# A minibinder against a Vibrio YhcH/YjgK/YiaL family protein

A phenylalanine on one strand of the target, a YhcH/YjgK/YiaL family protein from Vibrio, marked this binding site. The second helix of a 63-residue minibinder lay against its ring, while the third helix met a nearby target loop.

Target sequence: MFTGRWDNLQAYPYIKKNLKHIIQQALKVIEEQTEPGNVVLQPDDVWIEMKHVNTDPADGRMFEIHKQFIDVHVLLAGEEYMGFAHDELVVEDLSLVEHDVYFGSSREGRYVLMKPGELAVFFPGEVHKPQCHLGEASVSLRKAVIKIRQSILQQEQ

Starting binder sequence: RVFELLEQLYRNTPDPKFKALARQLYDYIGNPRNEEEKEKLEKRVEKVVKRRLKRERKKKKKQ

All structures and changes in binding were computed, and none was checked by experiment. Each variant carried mutations in the binder and was compared with its parent, the best design so far.

## Helices 2 and 3 along the Ser95 loop

On this prediction, V48H would make binding much weaker. In helix 3, Val48 had rested against the target's Ser95. Histidine kept that contact and added a hydrogen bond to target Asp93, so the contacts did not explain the loss.

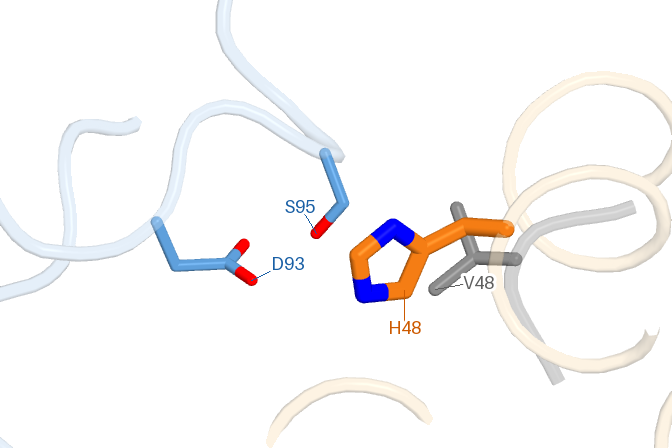
V48H near Asp93 and Ser95, with the old side chain gray, the new one orange and target residues blue. These views use one predicted model apiece and draw its polar contacts as dashes; the discussion ignores those that don't recur across predictions.

After Y28N and V45L, the predicted affinity was far lower. Tyr28 in helix 2 had hydrogen-bonded to the target's Glu64 and lain against its Leu96, Val101 and Phe103, whereas binder Val45 only grazed Leu96. Neither new residue could be placed reliably. Losing the aromatic ring was a plausible cause, but the mutations were not separated.

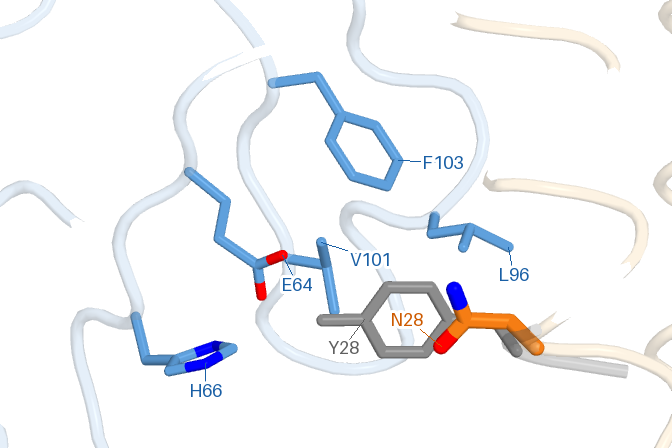
Y28N with target Glu64, His66, Leu96, Val101 and Phe103.

The variant with L41K and V45I showed sharply reduced binding in the model. In helix 3, Lys41 touched target His99 as leucine had, and Ile45 settled against target Leu96, but binder Glu37 lost its hydrogen bond to His99. Either the new charge or the added bulk may have been responsible.

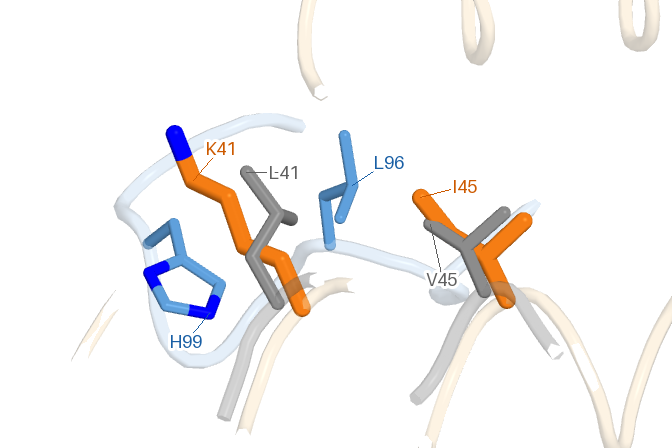
L41K and V45I with target Leu96 and His99.

Applied together, L21F and K40T were predicted to be strongly detrimental. Phe21 in helix 2 kept leucine's target partners, Met62, Asp93 and Phe103, and Thr40 in helix 3 turned a glancing contact with target His99 into a hydrogen bond. However, binder Asp27 lost its salt bridge to target Arg61, suggesting that helix 2 had shifted.

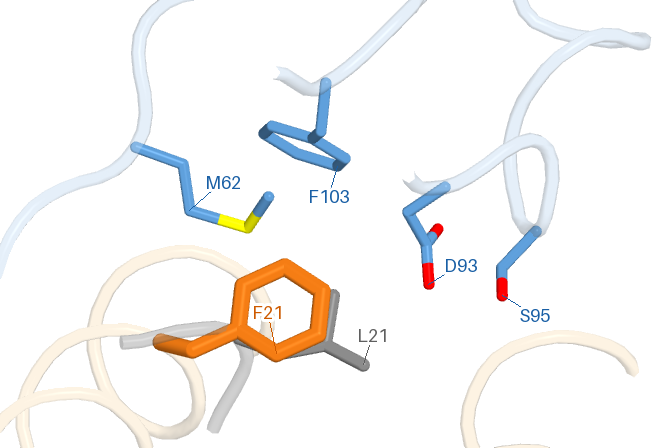
L21F among target Met62, Asp93, Ser95 and Phe103.

R44K, by this prediction, would weaken binding greatly. Arg44 in helix 3 had hydrogen-bonded to the backbone of target Ser95. Lysine preserved the charge and the packing there but not the bond, which probably needed arginine's longer reach and guanidinium group.

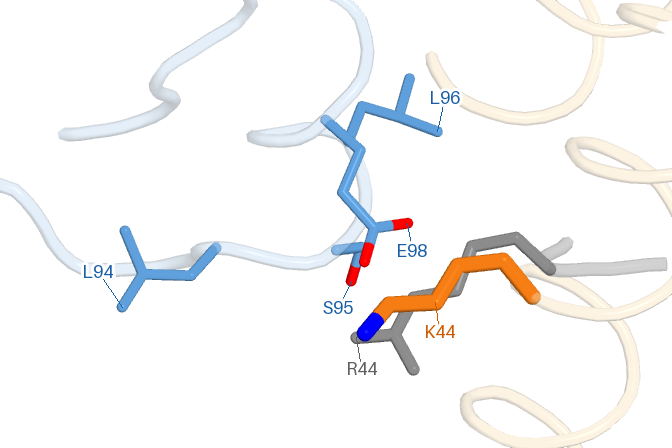
R44K beside target Leu94, Ser95, Leu96 and Glu98.

## The turn facing Asn38 and Lys51

With P32F, the computed affinity fell steeply. Pro32, in the loop after helix 2, had made a backbone hydrogen bond to target Asn38. Phenylalanine leaned on target His99 instead, and binder Arg33 lost its salt bridge to target Asp44, as though the large ring had displaced the loop.

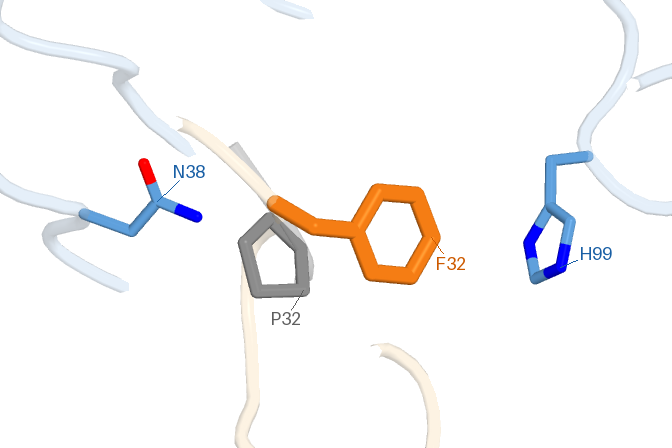
P32F with target Asn38 and His99.

The variant carrying N31D and P32A showed improved predicted binding and became the best design so far. At the end of helix 2, Asp31 kept asparagine's contact with target Glu49, adding a salt bridge to target Lys51 and a backbone hydrogen bond to target Asn38. Ala32 retained proline's backbone bond to Asn38. The new charge pair may have outweighed repulsion from Glu49, although neither mutation was tested alone.

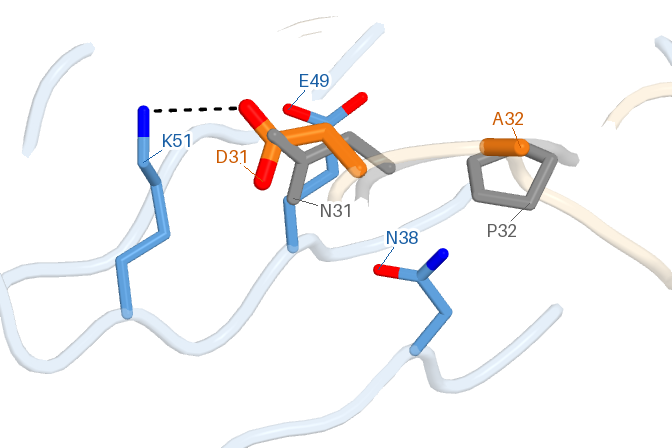
N31D and P32A with target Asn38, Glu49 and Lys51.

## The arginines of helix 3

Applied to this new parent, R52Q was predicted to be roughly neutral and was not kept. Neither arginine nor glutamine made a lasting contact with the target from this part of helix 3, which probably explained why the charge mattered little.

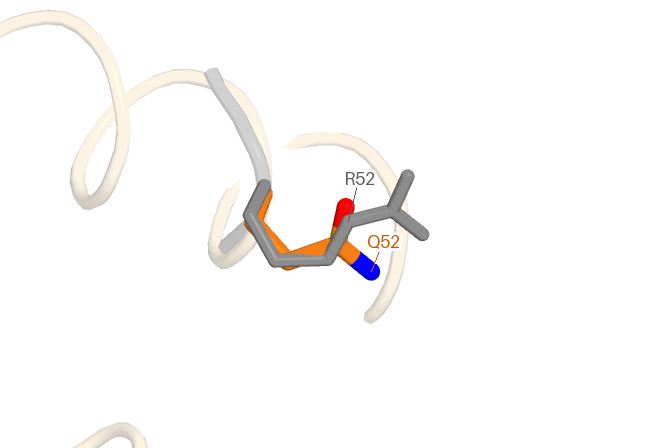
R52Q, with no target residue near enough to draw.

According to the model, R44L would make binding weaker. Leucine exchanged arginine's contacts with target Ser95 for packing against target Leu96, which binder Leu41 then ceased to touch. As with lysine, the missing backbone hydrogen bond was a likely cost.

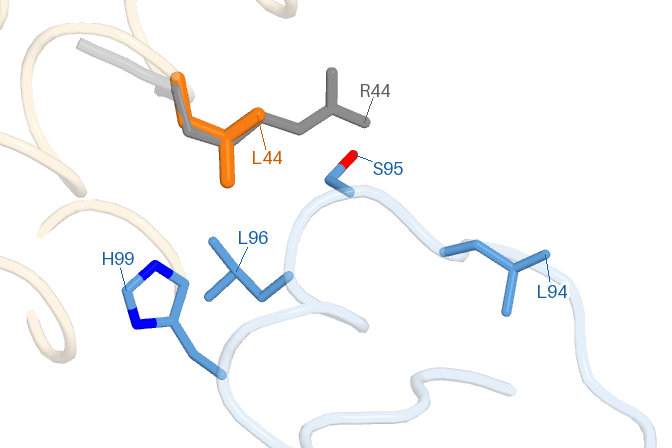
R44L beside target Leu94, Ser95, Leu96 and His99.

## The surface around Met62 and Phe103

After Q24N and R44L together, the expected affinity was much lower. In helix 2, the shorter Asn24 kept glutamine's hydrogen bond to the target's Met62 backbone and its packing against Met62 and Phe103, but no longer reached target Arg61. Leu44 again traded Ser95 for Leu96 on the target, and binder Glu37 lost its bond to target His99.

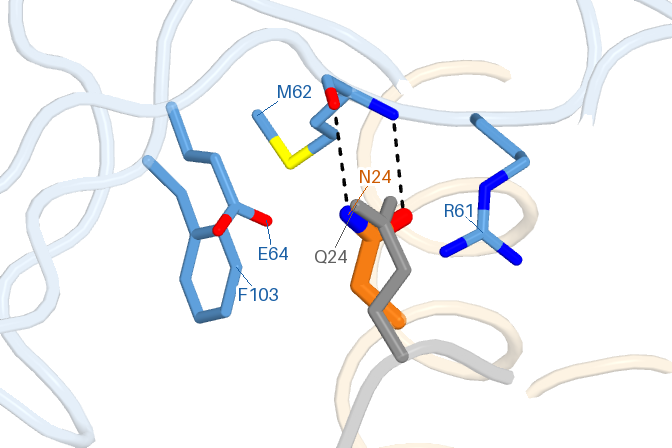
Q24N, from the pairing with R44L, with target Arg61, Met62, Glu64 and Phe103.

The variant with Q24N alone showed essentially unchanged predicted binding and was not carried forward. Contact with target Arg61 was again lost, perhaps offset by new packing of binder Ala20, Leu21 and Leu25 against target Gly60, Met62 and Phe103, respectively. This implicated R44L in the preceding loss.

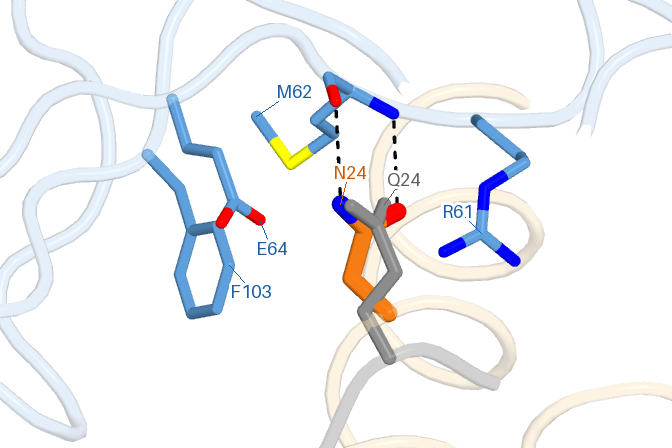
Q24N with target Arg61, Met62, Glu64 and Phe103.

Combining Q24N with V45T was predicted to be highly detrimental. Asn24 behaved as before, and Thr45 in helix 3, like valine, only brushed target Leu96. Because Q24N alone was neutral, the result pointed to threonine, though the contacts gave no clear reason. Its hydroxyl may have disturbed nonpolar packing within the binder.

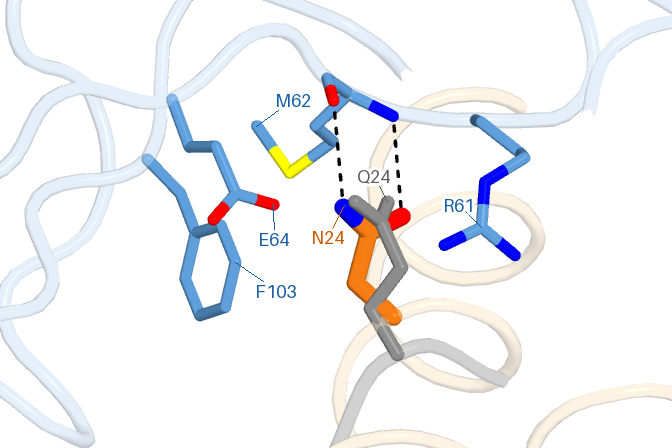
Q24N, from the pairing with V45T, with target Arg61, Met62, Glu64 and Phe103.

On this prediction, L25F would make binding stronger, and it joined N31D and P32A in the best design so far. Leu25 in helix 2 had packed only against the target's Leu96, whereas phenylalanine also reached its Ser95 and Phe103. Binder Gln24 gained a hydrogen bond to target Glu64 as well. The broader ring probably filled space that leucine had left open.

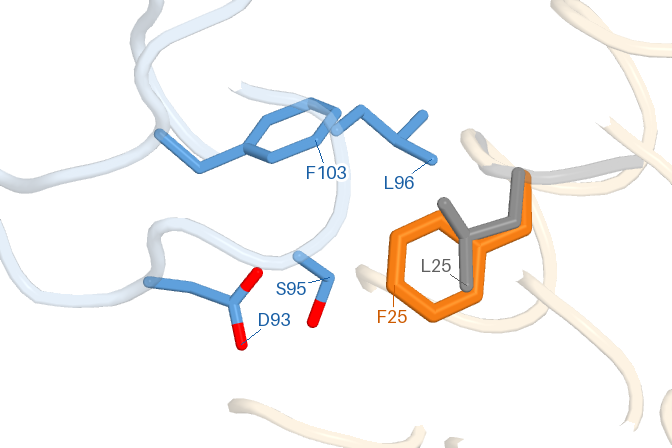
L25F among target Asp93, Ser95, Leu96 and Phe103.

Following L21Y, the modelled affinity was far lower. Tyrosine held on to the target's Met62 but lost leucine's contacts with its Asp93 and Phe103. Together with the earlier variant containing L21F, this suggested that an aromatic ring fitted poorly here, just one helical turn from binder Phe25.

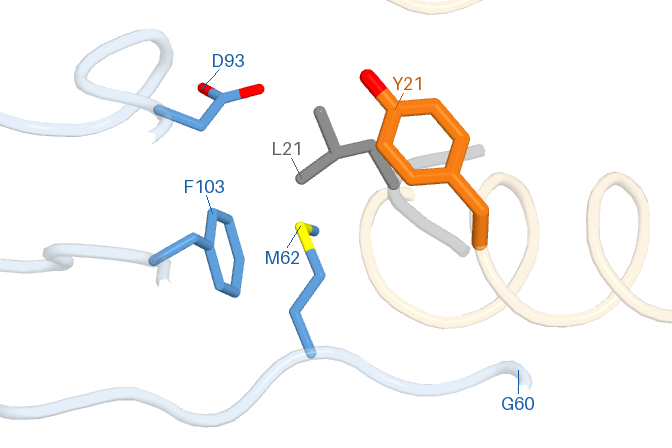
L21Y with target Gly60, Met62, Asp93 and Phe103.

The P16K variant showed about the same computed binding and was not retained. Pro16, early in helix 2, had made no persistent target contact, while lysine formed a salt bridge with target Asp59. Charge pairs at the rim of an interface often yield little because water competes for both partners, and that may have applied here.

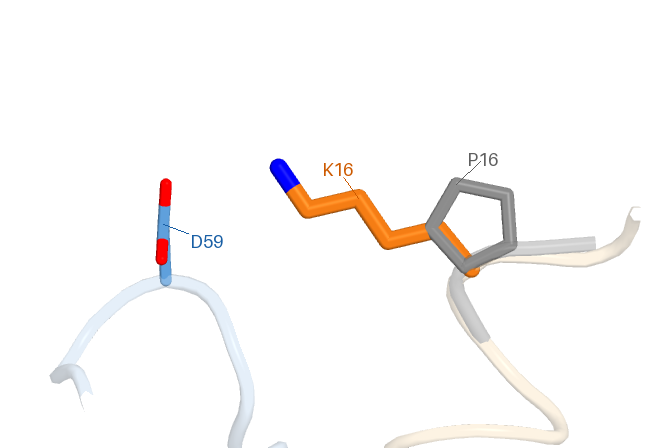
P16K beside target Asp59.

Applied to the binder containing Phe25, Q24N was predicted to be detrimental. Asparagine still bonded to the backbone of target Met62, but gave up both the contact with target Arg61 and the newer hydrogen bond to target Glu64. Glutamine had lacked that bond when the same mutation was neutral, which could explain why its length now mattered.

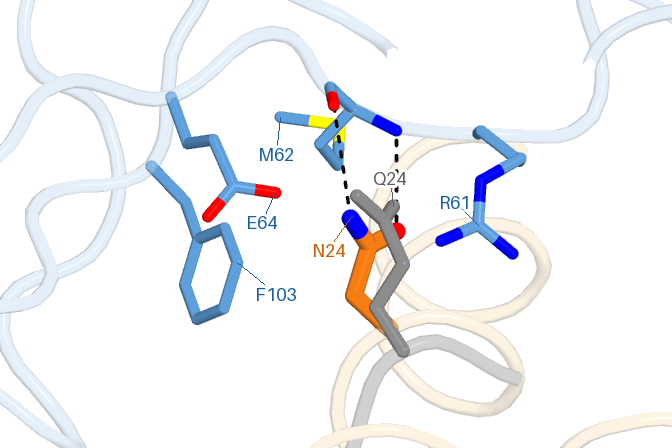
Q24N near target Arg61, Met62, Glu64 and Phe103.

Q24N with L41F would, in the model, make binding much weaker. Asn24 lost the same contacts, while Phe41 in helix 3 touched target Leu96 and His99 just as leucine had. The drop exceeded that for Q24N alone, suggesting a cost of the bulkier ring that the contacts did not reveal.

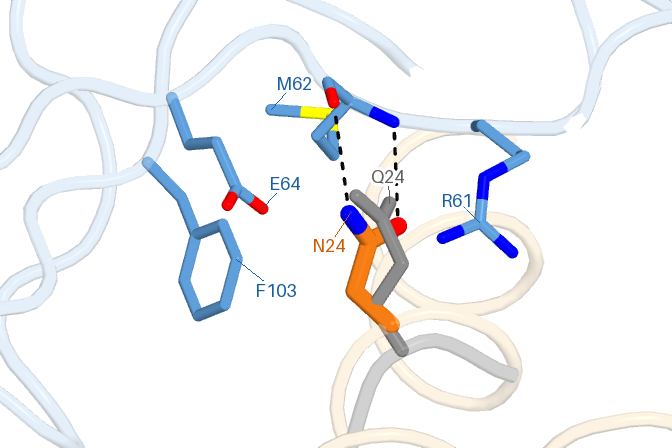
Q24N, from the pairing with L41F, with target Arg61, Met62, Glu64 and Phe103.

## The interface as a whole

The best design overall carried L25F, N31D and P32A. It had a confidently modelled interface and was predicted to bind better than the starting binder.

Final binder sequence: RVFELLEQLYRNTPDPKFKALARQFYDYIGDARNEEEKEKLEKRVEKVVKRRLKRERKKKKKQ

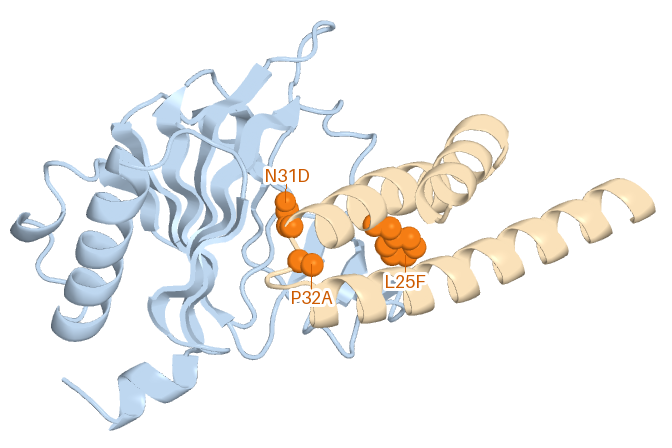
The final complex, with the target pale blue, the binder pale orange and the side chains changed by L25F, N31D and P32A as orange spheres.

The predictions favored a helix 2 that covered target Phe103 with leucine at binder position 21, phenylalanine at 25, and glutamine at 24 and tyrosine at 28, the last two also hydrogen-bonding to target Glu64. At the turn, they favored aspartate at 31, facing target Lys51, together with a small alanine at 32. In helix 3, they preferred arginine at 44 for the backbone of target Ser95, surrounded by aliphatic side chains: leucine at 41 and valines at 45 and 48.

Predicted binding suffered in variants with aromatic rings at binder positions 21, 32 or 41, polar replacements at 41, 45 or 48, or the loss of Tyr28 or Arg44, although several of these changes were seen only in pairs. Shortening Gln24 was also disfavored once it reached target Glu64. An added hydrogen bond or salt bridge was not enough in itself, and the favored variants extended the interface while keeping its central contacts.